Shaping a minibinder against ClpS

The target was the ATP-dependent Clp protease adapter protein ClpS.

Target sequence: MGAAGRESEGAVVSEKKKQTKRPSMYKVLLHNDDYTTMDFVVMVLETIFQKSVEEATLIMLNVHEQGRGVAGIYPRDVAETKVIMVSDLARKNEYPLRCSFEKT

Starting binder: DEKFTEEEKKFLEKVIKEYLDPYEEKMTEEELKALEEIKKAIKENDGDAKEILKKFAELFLKIMRKHGKWR

Backbone model:
């Protein structure tokens, strides 16, 4: 108990990383802006986050009313992938929609 | 046959007042009837929340597409 961040200090050590057995979960967040349409946000939620139209509409309203809303909760690598997919789709459609993830 | 939590109920009532009520004079008779049924169902909260939410979403998106200045 006590060894701290050896990876950050420049020592070259071949070691077996500690295995985590319970993956951390991350919220994926959509952020409000003045240009992305409600229909686009609903479509993103339906297609990328597999939400029903009624859930997507409620999440979209949370984003608009509260500045941001939770689109889903996933392990880190899935959350990262969701953020990338949203960013790519938004830019292809010329929307500034921002998506991020954070640990729950 | 899930029910709305109090928080969900308050949020939906706020959204209806803010975004749907202002367009009542532009709604058809059928849309007005749907709105009143949705309001009653949310207030009473004795039906299936998922079905009520589906009807709400259909009406909301329809009205915002026709009349809204949201985006």
């Amino acid at each position: 108990m006590g060894a701290a961040g050896r990876e950050s200090e420049g020592a070259v050590v071949s070691e077996k990383k500690k295995q985590t057995k319970r993956p951390s979960m991350y919220k994926v967040l959509l952020h409000n802006d003045d240009y992305t349409t409600m229909d686009f946000v609903v479509m993103v939620l339906e297609t990328i986050f597999q939400k029903s139209v009624e859930e997507a509409t409620l999440i979209m309203l949370n984003v608009h009313e509260q500045g941001r809303g939770v689109a889903g909760i996933y392990p880190r690598d899935v959350a990262e992938t969701k953020v990338i997919m949203v960013s790519d789709l938004a830019r292809k459609n010329e929307y500034p929609l921002r998506c991020s993830f954070e640990k729950t | 046959d899930e029910k709305f939590t109090e928080e969900e109920k308050k949020f939906l009532e706020k959204v209806i007042k803010e975004y749907l009520d202002p367009y009542e004079e532009k709604m058809t008779e059928e849309e007005l009837k749907a709105l009143e049924e949705i309001k009653k169902a949310i207030k009473e909260n004795d039906g299936d929340a998922k079905e009520i939410l589906k009807k709400f979403a259909e009406l909301f998106l329809k009205i915002m597409r026709k009349h809204g200045k949201w985006r």

All structures and binding outcomes here were predicted by computer, not measured.

The first trial put methionine in place of the binder's Leu61 and glutamate in place of Arg71, and predicted affinity came out far behind the starting design, our incumbent. In helix 3, residue 61 traded the target's Met38 for Val42 and Thr57. At the tail, arginine had touched the target's Thr36 and Thr37 and hydrogen-bonded to the Thr36 backbone, while glutamate held nothing steadily. Either mutation could have been responsible.

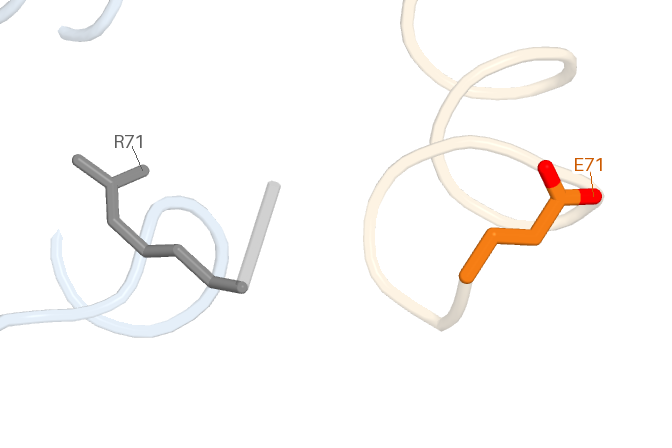
Glutamate in place of Arg71, old binder overlaid on the new pose, with the old side chain gray, the new orange, and no target residue (otherwise blue) near enough to draw. Only one of the repeated predictions is pictured each time, with dashes for its possible hydrogen bonds; the description keeps to bonds found in a majority of the models.

Next, consider glutamate alone in place of the binder's Leu61. Predicted affinity fell sharply. The contact with the target's Met38 vanished, the binder shifted, and its Arg65 lost a salt bridge to the target's Asp39. A charge was probably ill suited to this greasy patch.

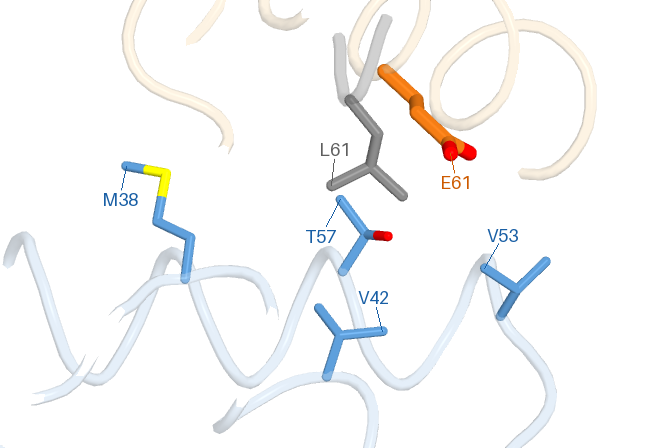
Glutamate in place of Leu61, with target Met38, Val42, Val53 and Thr57.

With isoleucine in place of Val15, the model gave us a superior binder. Valine, in helix 1, had rested against the target's Leu61; isoleucine reached Glu65 as well. The extra carbon seemed to fill useful space, although the binder's Tyr19 stopped packing against the target's His64. This became the incumbent.

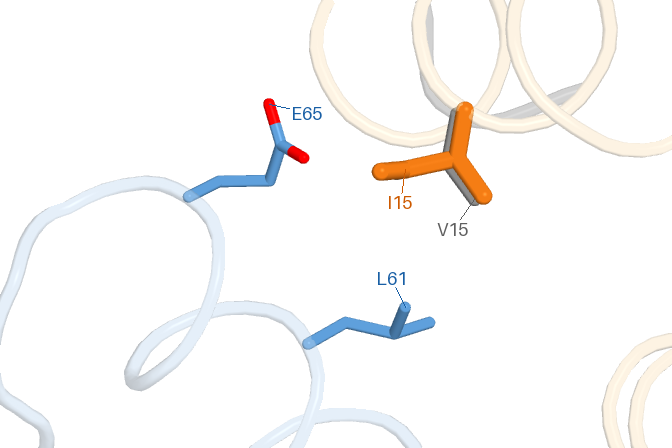
Isoleucine in place of Val15, with target Leu61 and Glu65.

When serine went in place of the binder's Glu18 and phenylalanine in place of Leu61, predicted binding was greatly weakened. Serine removed a negative charge near the target's Glu65 but made no lasting contact. Phenylalanine touched the target's Val42, Thr57 and Met60 besides Met38, yet the binder's Ala57, Met64 and Trp70 each lost a contact. The ring may have crowded its neighbors, though it was not tested alone.

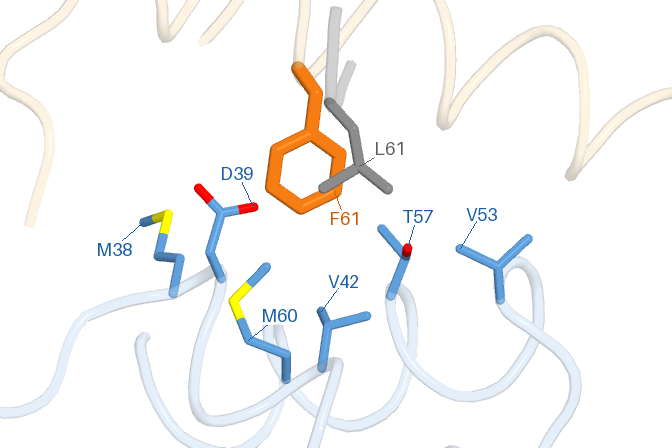
Phenylalanine in place of Leu61, with target Met38, Val42, Thr57 and Met60.

For glycine in place of Glu18, glutamate in place of Tyr19 and proline in place of Ala57, the computed verdict was severe impairment. The model could not place this binder reliably. Previously, Tyr19 had hydrogen-bonded to the target's His64 and Glu65, and Ala57 had lain against its Glu54 and Thr57. Glycine and proline both tend to destabilize helices, so there were several suspects.

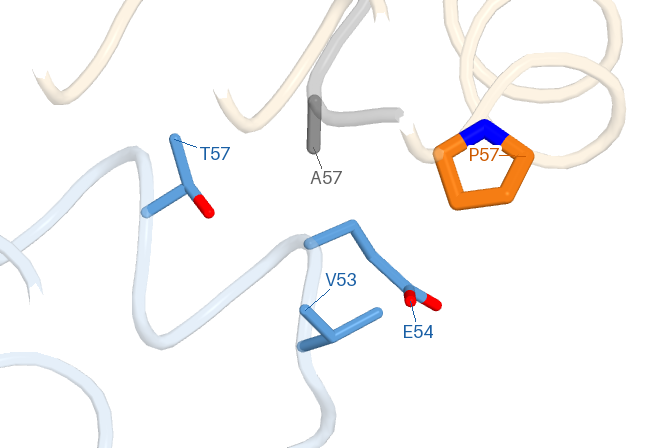
Proline in place of Ala57, overlaid on the earlier pose, with target Val53, Glu54 and Thr57.

The variant with leucine in place of both Tyr19 and Arg71 came out ahead of the incumbent in predicted affinity. Leu19 gave up the tyrosine's hydrogen bonds and only grazed the target. Leu71 settled among the target's Asn32, Thr36, Val41, Met60 and Val63, its backbone hydrogen-bonding to Thr36 and His64. The binder's Lys69 took over the backbone bond that Arg71 had made with the target's Met38. A hydrophobic anchor at the tail was the plausible explanation, though neither mutation was isolated. Both were carried forward.

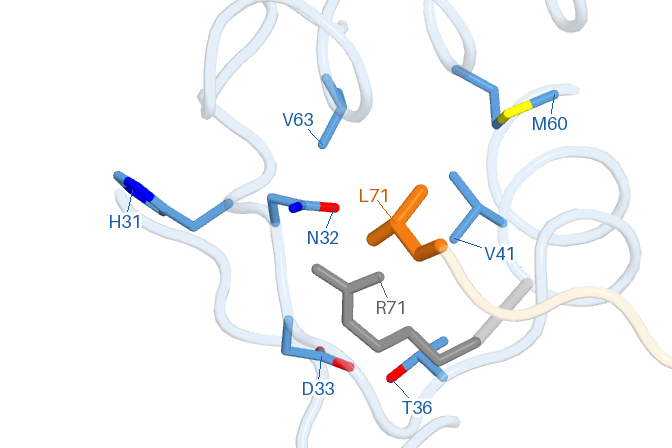
Leucine in place of Arg71, old binder overlaid on the new pose, with target Asn32, Thr36, Val41, Met60 and Val63.

Now consider methionine in place of the binder's Phe11, in helix 1. Predicted affinity was lowered. Methionine kept the contacts with the target's Leu61 and Glu65 and even added Leu58, so the contacts did not explain the loss. Perhaps a flat, rigid ring suited this surface better.

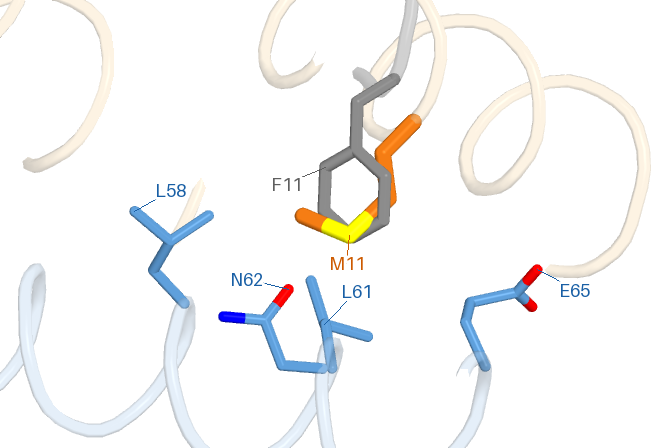
Methionine in place of Phe11, with target Leu58, Leu61, Asn62 and Glu65.

With tyrosine in place of Leu71, the binder was predicted to be far inferior. Tyrosine left the leucine's pocket and touched only the target's Asp34. The backbone bonds at residue 71 disappeared, as did the one from the binder's Lys69. The ring was apparently too bulky, and the tail lost its grip.

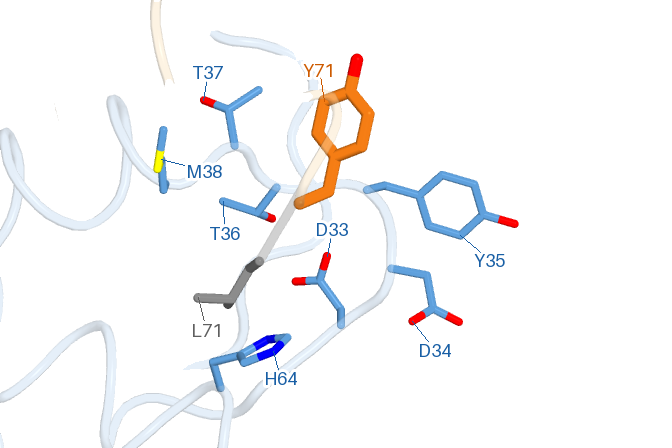
Tyrosine in place of Leu71, with target Asp34, Thr36, Met38 and His64.

When we had lysine in place of Glu29, alanine in place of Lys54 and lysine in place of Trp70, modelled binding improved. Residue 29, in helix 2, made no stable contact either way. Ala54 sat against the target's Glu54, which lysine had only brushed. Lys70 kept the tryptophan's contacts with the target's Asp34 and Tyr35 but dropped Thr36 and Thr37, and the binder's Leu19 now leaned on the target's His64. A more positive binder may have suited this acidic surface, but no single mutation could claim the credit. All three entered the incumbent.

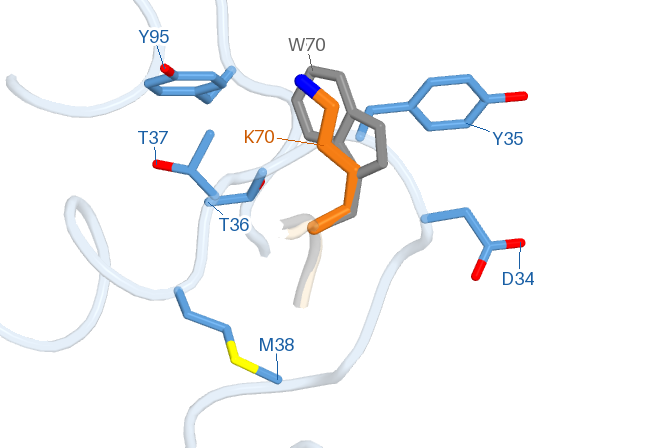
Lysine in place of Trp70, with target Asp34, Tyr35, Thr36 and Thr37.

For histidine in place of the binder's Lys14, the predicted verdict was essentially no change. A salt bridge to the target's Glu65 became a hydrogen bond, suggesting that the charge pair was dispensable. The incumbent kept its lysine.

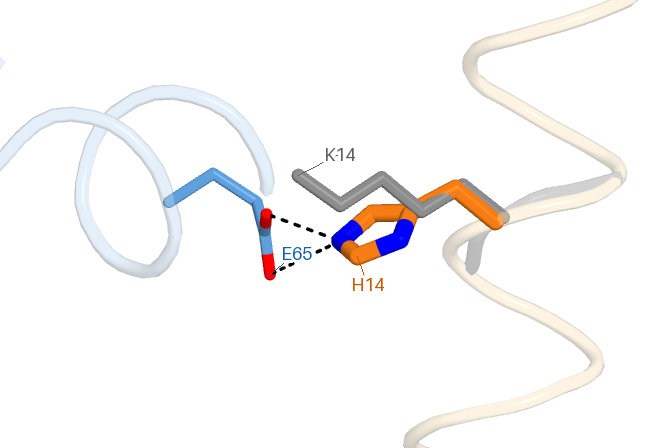
Histidine in place of Lys14, with target Glu65.

The variant with tyrosine in place of Phe11 came out about even in predicted affinity. The ring still lay against the target's Leu61 and Glu65, and added hydrogen bonds to Asn62 and the Leu61 backbone. Those may merely have replaced bonds to water. Phenylalanine stayed.

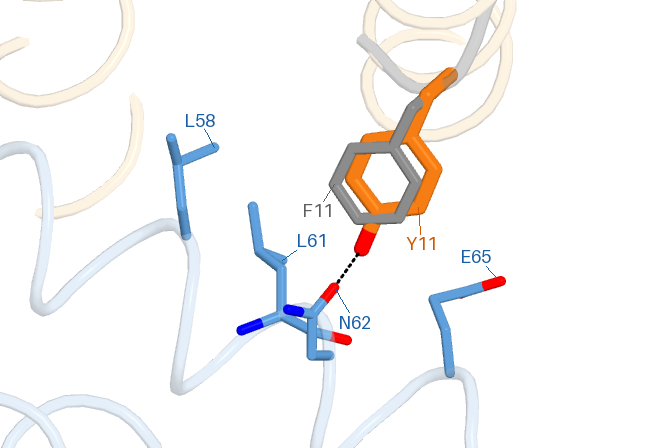
Tyrosine in place of Phe11, with target Leu61, Asn62 and Glu65.

Consider asparagine in place of His67, tyrosine in place of Lys69 and proline in place of Lys70. Computed affinity dropped steeply. Residue 67 stayed clear of the target, and Tyr69 preserved both packing and the backbone bond with the target's Met38. Proline, however, only skimmed the loop where Lys70 had met the target's Asp34 and Tyr35. A stiffened tail or the loss of two positive charges could have been the cause.

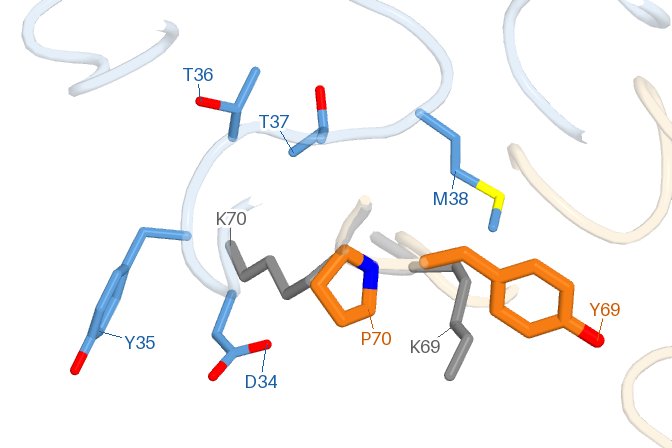
Proline in place of Lys70 and tyrosine in place of Lys69, with target Asp34 through Met38.

With tyrosine in place of Phe11, glutamine in place of Leu19 and alanine in place of Leu53, the prediction was a much poorer binder. Tyr11 again added hydrogen bonds and had been neutral alone, so suspicion fell on the others. Gln19 exchanged packing against the target's His64 for a hydrogen bond. Ala53, in helix 3, lost the target's Leu58 and scarcely reached Glu54.

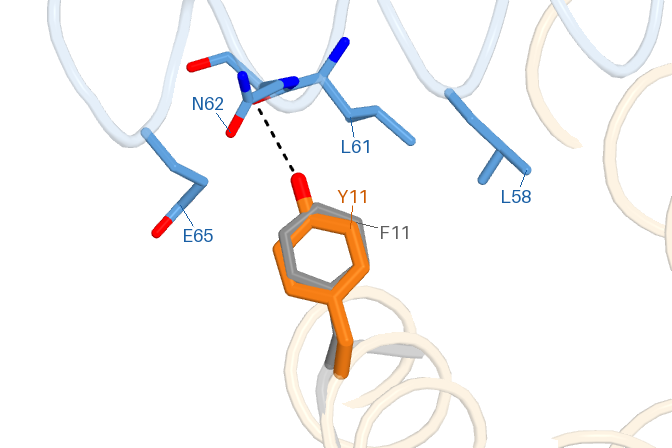
Tyrosine in place of Phe11, with target Leu58, Leu61, Asn62 and Glu65.

When isoleucine went in place of Leu19 and lysine in place of Arg65, predicted binding was left essentially unchanged. Ile19 touched the target's His64 more lightly, and Lys65 stayed against the target's Asp39 without the salt bridge. These conservative mutations seemed tolerable, but the incumbent stood.

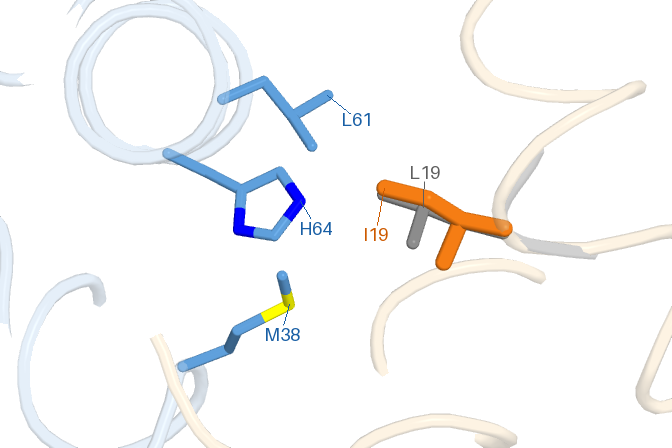
Isoleucine in place of Leu19, with target Met38, Leu61 and His64.

For phenylalanine in place of Lys14, valine in place of Ile15 and methionine in place of Leu71, the computed verdict was little change. Phe14 replaced the salt bridge to the target's Glu65 with packing, while Val15 no longer reached that residue. Met71 occupied the leucine's pocket, kept its backbone bonds and also touched the target's Met38 and His64. Since valine had been less favorable earlier, gains and losses may have cancelled. None was kept.

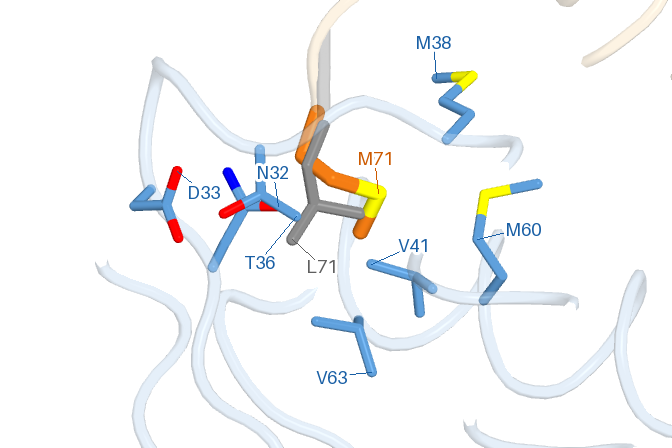
Methionine in place of Leu71, with target Asn32, Thr36, Met38, Val41, Met60 and Val63.

The variant with histidine in place of Leu19, lysine in place of Leu53 and glutamine in place of Lys70 came out far behind in predicted affinity. His19 kept its packing against the target's His64 and added a hydrogen bond. Lys53 retained the target's Leu58 but lost Glu54, and Gln70 made only glancing contact with the Asp34 loop. Weaker packing at 53 and 70 was a possible cause, but the effects could not be separated.

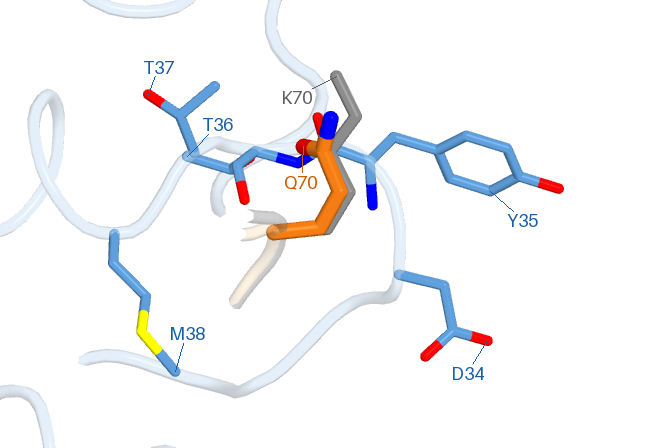
Glutamine in place of Lys70, with target Asp34 through Met38.

The best design overall was therefore the one from the ninth trial, carrying Ile15, Leu19, Lys29, Ala54, Lys70 and Leu71. It was predicted to bind far better than the start, with a confidently modelled interface.

Final binder: DEKFTEEEKKFLEKIIKELLDPYEEKMTKEELKALEEIKKAIKENDGDAKEILAKFAELFLKIMRKHGKKL

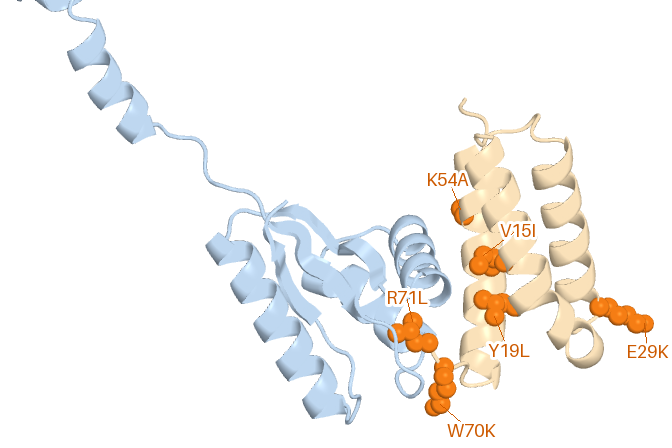
The final complex, with the target pale blue, the binder pale orange and side chains that differ from the start as orange spheres.

So what did ClpS want? At the binder's tail, the predictions favored leucine at 71, or perhaps methionine, in the pocket lined by the target's Val41, Met60 and Val63, secured by backbone bonds from 69 and 71, with lysine between them. In helix 1, they favored an aromatic ring at 11 and isoleucine at 15 against the target's Leu61 and Glu65, and an aliphatic residue at 19 near its His64. In helix 3, the preferred design kept Leu53 and small alanines at 54 and 57 by the target's Glu54, with Phe60, Leu61 and Met64 covering the target's patch around Met38 and Val42.

The clearest things to avoid, by these predictions, were glutamate at the binder's position 61, tyrosine at 71 and methionine at 11. Prolines, replacements for Leu53 and polar replacements for Leu19 also fared badly, though only alongside other mutations. Throughout, well-fitted hydrophobic side chains appeared to matter more than additional side-chain hydrogen bonds or salt bridges.